The most distinctive residue of this site is a phenylalanine at the very end of the target chain, which the starting binder cups between two helices. The target is an AMMECR1 domain-containing protein from an Atribacteria bacterium, possibly just one domain of it, and the binder is a 73-residue minibinder.

Target: MKAKEESAYVRLARETVENYIKHGKIITPPLGLPEEMTNQKAGAFVSIKKFGNLRGCIGTFMPTQENIAQEIIKNAISAAVDDPRFSPVTVSELGDLIIFSSLF

Starting binder: ESFYEFLKKNADDLAKLNLKVAGEPEDEDDAARMKKFIKIVKEFGEGSPESKAIAERLIKEFKETDFYKAVMQ

Modelled complex:
């Protein structure tokens, strides 16, 4: 049983959302990530809340990308702009978001 | 029936929660993954009254499966 990852997954998801929303930029995995994030595959969940309410989310139960980092990057963008129940996240909202991410 | 078969059977309803069923299945069902599934479905169902109803129905059906009962005993 793996311990729940908290800071590295969340930090990557937040950086991804911020870069995409502010600049239209899809980042690549930054240097210094835990080794398993670039050499293992997994499904990943990213959820975005605003003032305690769901604002957008995406989850994959099995890996669809080459590694965990790429899975989180793709899902973070989709959570921010591709949840059909919500409008795309805007720049003005970024400071109000709480972002969660975990593996499956 | 297995966890992966349950996911595939309910893929359309899971997609309404923005939960995608794709890729290769895990060969093994375990209690930790099943508890995580329930938590995720509850959270992702919060997006609308429709998605909440779907989430509640999926969780009820999931807990009634033979594989869930066998693993969670």
């Amino acid at each position: 049983m793996k311990a729940k990852e908290e800071s590295a997954y969340v930090r990557l998801a937040r950086e991804t959302v911020e870069n995409y929303i502010k600049h239209g930029k899809i980042i690549t995995p930054p240097l210094g990530l835990p080794e398993e994030m670039t050499n293992q595959k997994a499904g990943a969940f990213v959820s975005i809340k605003k003032f305690g309410n769901l604002r957008g989310c995406i989850g994959t139960f099995m890996p669809t990308q080459e590694n965990i980092a790429q899975e989180i990057i793709k899902n973070a963008i989709s959570a921010a702009v591709d949840d059909p129940r919500f409008s795309p996240v805007t720049v003005s909202e970024l400071g109000d978001l709480i972002i969660f991410s975990s593996l499956f | 029936e297995s966890f992966y078969e349950f996911l595939k059977k309910n893929a359309d309803d899971l997609a309404k929660l923005n939960l995608k069923v794709a890729g290769e299945p895990e060969d093994e069902d375990d209690a930790a993954r099943m508890k995580k599934f329930i938590k995720i479905v509850k959270e992702f169902g919060e997006g609308s009254p429709e998605s909440k109803a779907i989430a509640e129905r999926l969780i009820k059906e999931f807990k009634e499966t033979d594989f869930y009962k066998a693993v969670m005993q």

All structures and binding outcomes here are computed, not measured. Each candidate is compared with the template, the best design so far. Substitutions are always in the binder.

## Candidate 1: L17R

L17, in helix 1, grazes target C57 and R85. All told, the L17R variant is predicted to bind far more weakly. It has no reliable pose, possibly because the new positive charge repels R85.

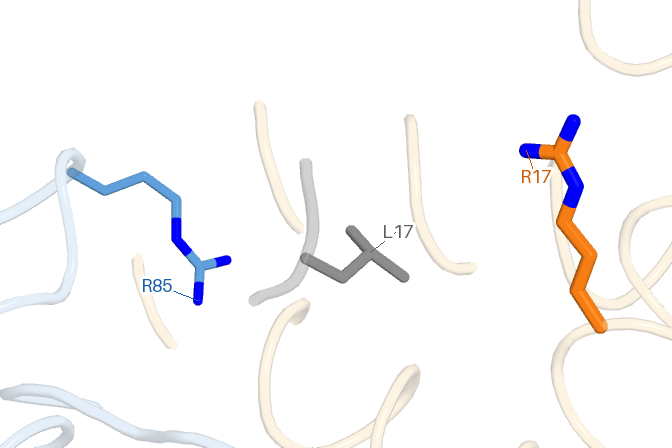
L17R overlaid on the template's pose near target R85, with the old side chain gray, the new one orange and target residues blue. In every panel, a dashed line is a polar contact in that particular model; some don't hold up in repeat predictions, and the text doesn't count them.

## Candidate 2: K20T/E43Q/G47W

Loop residue K20 leans on target I58 and pairs its backbone with G59 and F61. E43, in helix 2, hydrogen-bonds to target S47 and touches K49, while loop residue G47 skims target L54, R85 and F86.

These substitutions sharply reduce predicted affinity. T20 keeps the backbone pairing and touches target T60, and Q43 still bonds to S47. W47 presses on L54 and R85, and binder F44 and S51 lose their hydrogen bonds to R85. Crowding by tryptophan is plausible, though not isolated.

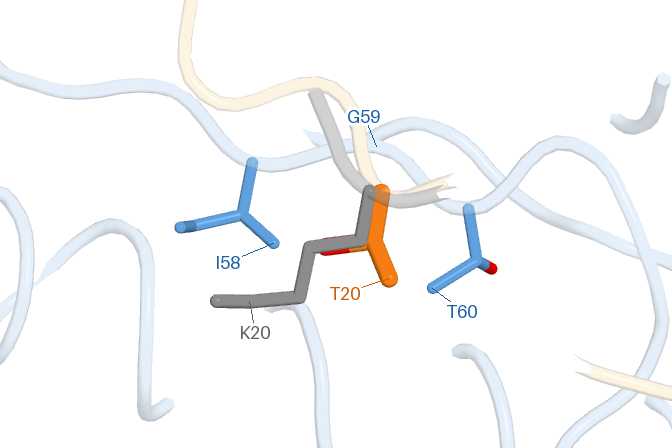
K20T beside target I58, G59 and T60.

## Candidate 3: L19H/E43L

Loop residue L19 rests on target F45, G59 and F61, and E43 bonds to S47. Against the target, L19H/E43L makes for a much worse binder in the model. No dependable pose emerges. Histidine may be too polar for that aromatic patch, and leucine cannot replace the side-chain bond to S47.

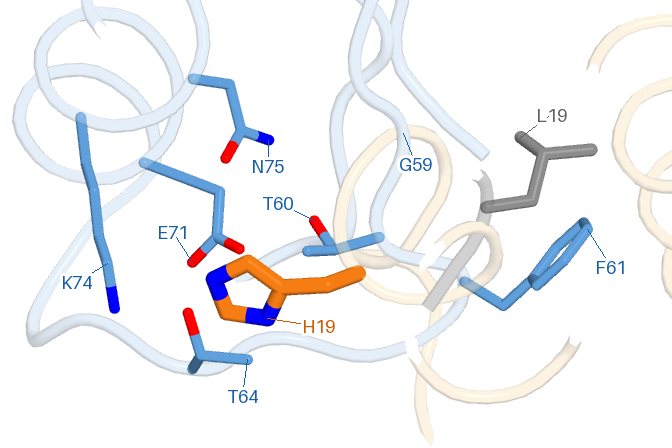
L19H overlaid on the template's pose near target G59, T60 and F61.

## Candidate 4: L7A/N18L/E46T

L7, in helix 1, touches target F61. Loop residue N18 bonds to the backbones of target C57 and G59 and lies against I58. E46, in helix 2, forms a salt bridge with target K49.

The variant's predicted grip loosens greatly. Without a trustworthy pose, lost packing and lost polar contacts cannot be told apart as causes.

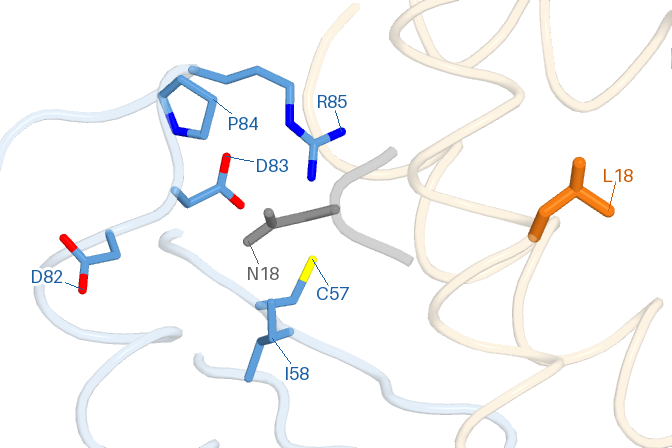
N18L overlaid on the template's pose near target C57, I58 and D82.

## Candidate 5: L17W/G47D

Both L17 and G47 sit lightly against target R85. With L17W/G47D in place, predicted binding falls steeply. W17 adds no real contact, and D47 only brushes R85, forming no salt bridge. Binder F44 loses its backbone bond to R85 and its packing on I58, hinting that one or both larger residues disturb this corner.

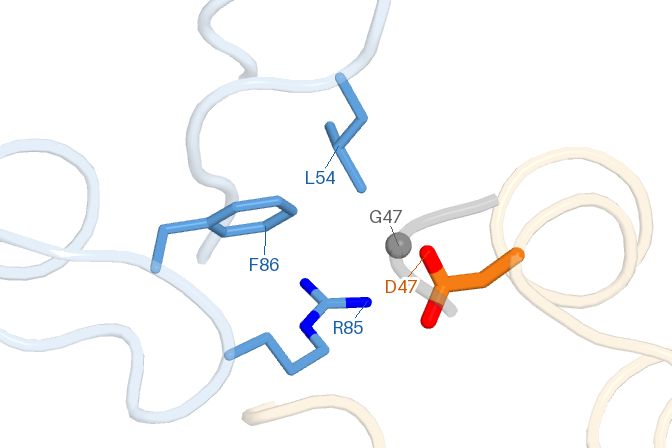
G47D beside target L54, R85 and F86.

## Candidate 6: P25H/E46F

Loop residue P25 grazes target M62, and E46 pairs with K49. All told, this variant is expected to bind about as well as the template, which is kept. H25 settles on M62, while F46 gives up the salt bridge and just skims target L54. Either that bridge matters little or the new packing offsets its loss.

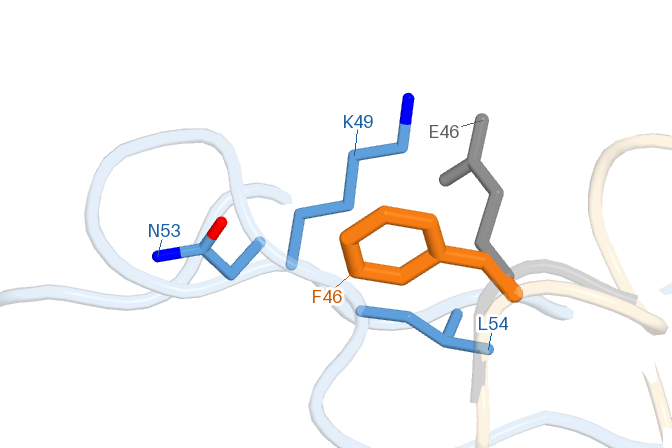
E46F near target K49, N53 and L54.

## Candidate 7: N18V/L19H/V21Y

N18 and L19 lie along the target strand around G59, and V21, in the same loop, brushes F61 and M62. These substitutions greatly reduce computed affinity, leaving no credible pose. L19H has now appeared twice with this result, though never alone.

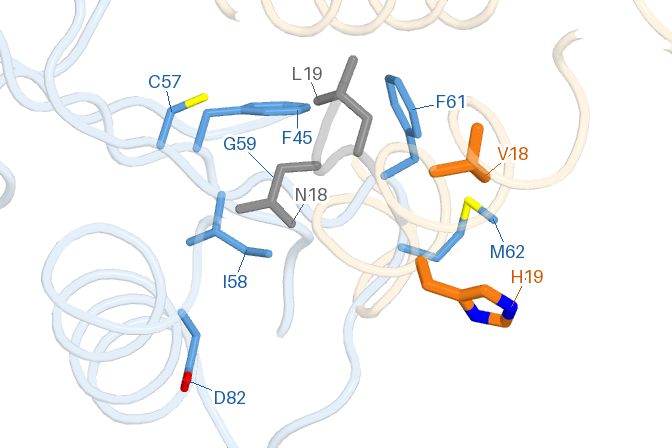
N18V and L19H overlaid on the template's pose near target F45, C57, G59 and F61.

## Candidate 8: E43N/F44Y/S51Y

E43 bonds to target S47. F44, in helix 2, covers target F45, C57, I58 and G59. Its backbone bonds to R85, as does S51 in helix 3.

This combination makes for a far worse predicted binder. The shorter N43 has no lasting contact, and Y51 merely leans on R85. Y44 bonds to the backbones of target V46 and I58 but leaves F45 and G59. The new bonds apparently do not repay the losses.

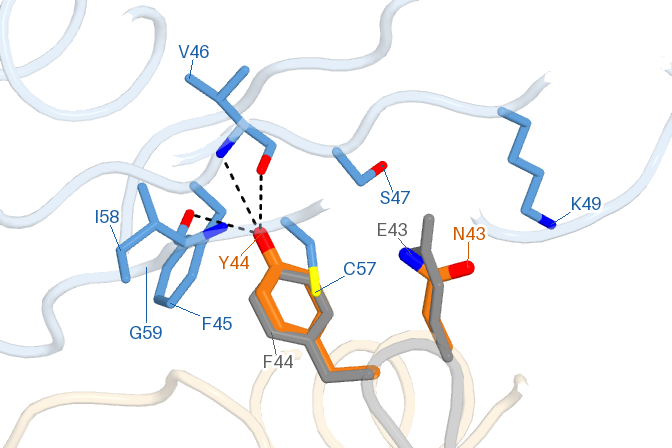
F44Y and E43N near target F45, V46, S47 and I58.

## Candidate 9: L17I

L17 only just reaches target C57 and R85. The modelled grip of the L17I variant neither tightens nor loosens appreciably, so the template stays. I17 makes the same glancing contacts, as suits an uncharged residue of equal size. Binder E43 slips off K49 at little apparent cost.

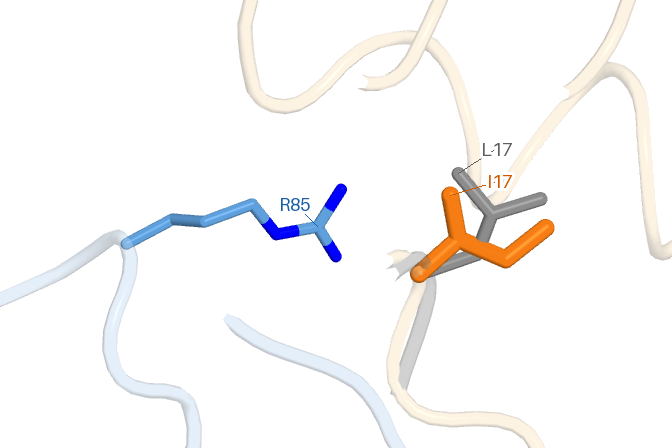
L17I beside target R85.

## Candidate 10: F44K

F44 spreads its ring over target F45 and the C57 to G59 stretch. With F44K in place, predicted binding falls drastically, and no convincing pose remains. This lone substitution implicates position 44 directly. Lysine probably fails because it puts a charge on a nonpolar surface near R85.

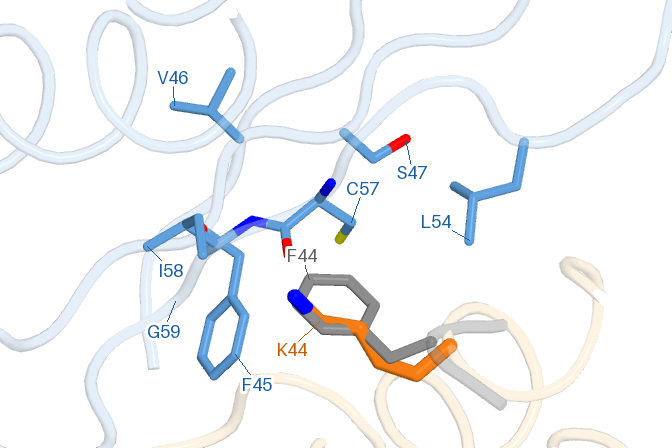
F44K near target F45, C57, I58 and G59.

## Candidate 11: R33M/G47W

R33, in helix 2, lies on target F104, the terminal phenylalanine, and G47 skims L54, R85 and F86. All told, the variant is predicted to bind much more weakly. M33 still touches F104, but with W47 against L54 and R85, binder F44 and S51 again lose their bonds to R85. The repetition strengthens the case against bulk at position 47.

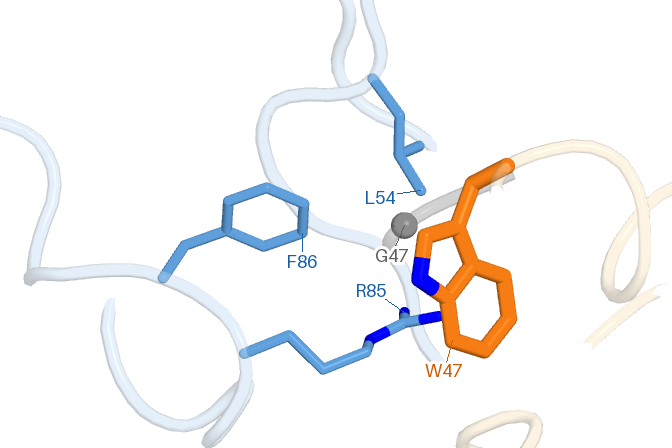
G47W beside target L54, R85 and F86.

## Candidate 12: F37L/E43L

F37, in helix 2, contacts target F61 and F104, and E43 bonds to S47. These substitutions heavily reduce expected affinity, and the pose becomes uncertain. Losing the aromatic ring, the hydrogen bond or both could explain it.

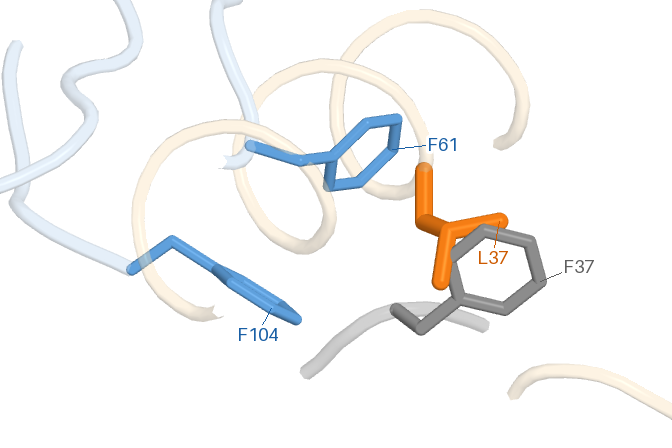
F37L overlaid on the template's pose near target F61 and F104.

## Candidate 13: Y4H/L14F/N18E

In helix 1, Y4 touches target M62 and L14 touches F61, while N18 bonds to C57 and G59. The combination makes for a much poorer binder by prediction. H4 and F14 keep their partners, but E18 loses both bonds and rests on target I58 and P84. Slipped backbone pairing is a likely cause, perhaps encouraged by repulsion from target D82 and D83.

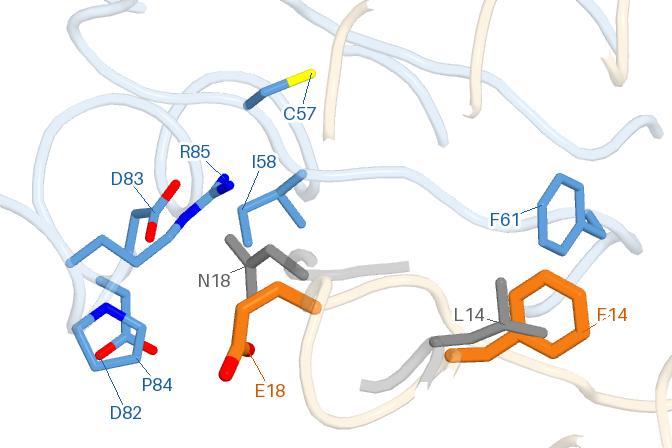
N18E and L14F near target I58, F61, D82, D83 and P84.

## Candidate 14: I40V

I40, in helix 2, sits against target F45 and F104. The predicted grip of the I40V variant tightens, and it becomes the template. V40 keeps only F45, binder F44 comes off F45, and N18 gains a bond to the backbone of target D82. A smaller residue may let the binder seat more comfortably, but the contacts do not clearly explain the gain.

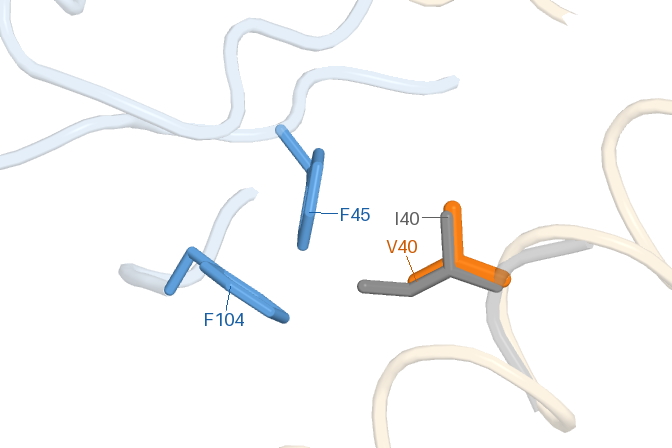
I40V beside target F45 and F104.

## Candidate 15: N18G/S51D

In this template, N18 bonds to the backbones of target C57, D82 and G59 and touches I58 and D83. S51 hydrogen-bonds to R85.

With N18G/S51D in place, predicted binding rises, and both are carried forward. G18 retains just the G59 pairing, while D51 forms a salt bridge with R85. Binder F44 returns to F45, and E46 bridges to K49. Charge pairing and a less crowded loop may both help, but neither substitution is tested alone.

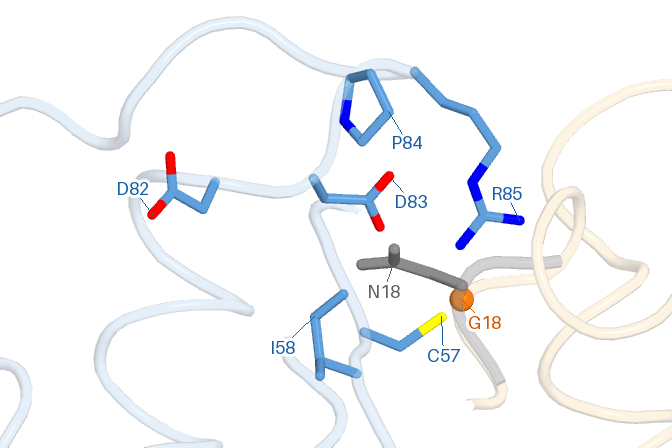
N18G near target C57, I58, D82 and D83.

## Candidate 16: E5Q/E24P/P25M

E5, in helix 1, has no lasting target contact, and loop residues E24 and P25 graze target M62. All told, this variant is predicted to bind more strongly and becomes the template. Q5 and P24 add no contacts, and binder K20 leaves I58, but M25 reaches both M62 and F104. That nonpolar packing is the most visible explanation, though reduced negative charge or altered loop shape could contribute.

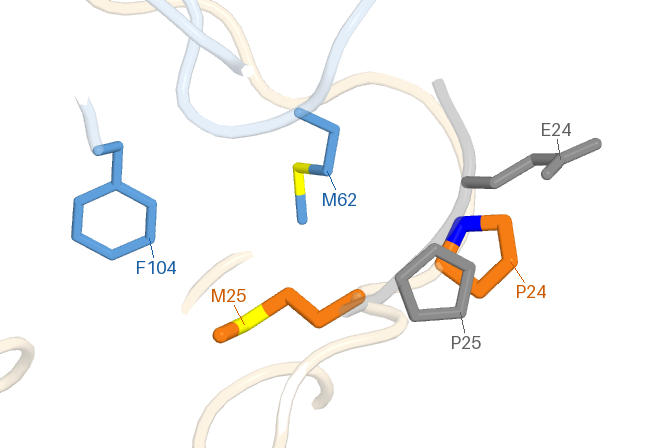
P25M and E24P near target M62 and F104.

## What the target wants

The best design is candidate 16, carrying E5Q/N18G/E24P/P25M/I40V/S51D. It has a confidently modelled interface and is predicted to bind far better than the start.

Final binder: ESFYQFLKKNADDLAKLGLKVAGPMEDEDDAARMKKFIKVVKEFGEGSPEDKAIAERLIKEFKETDFYKAVMQ

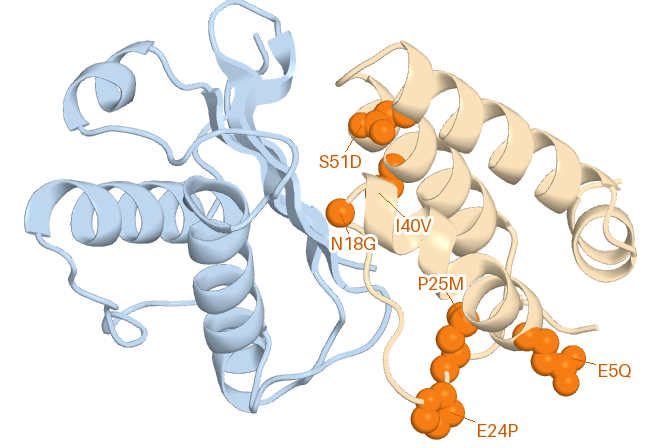
The final complex, with the target pale blue, the binder pale orange and side chains that differ from the start as orange spheres.

The predictions favor a binder loop, residues 18 to 20, that pairs its backbone with target G59 and F61. Glycine or asparagine suits position 18, whereas leucine, valine and glutamate appear only in much weaker candidates.

Around that loop, they favor nonpolar side chains: F44 on target F45, C57 and I58, L19 on F45 and F61, and L7, L14 and F37 on F61. Valine is preferred to isoleucine at position 40, and M25 spans target M62 and F104. At the polar edge, the favored design pairs binder D51 with target R85 and E43 with S47, while the bridge from E46 to K49 looks more negotiable.

The clearest things to avoid are positive charges at binder positions 17 and 44. With less certainty, the predictions also disfavor histidine at 19, leucine at 43 and replacing G47, where added bulk seems to disrupt the bonds to target R85.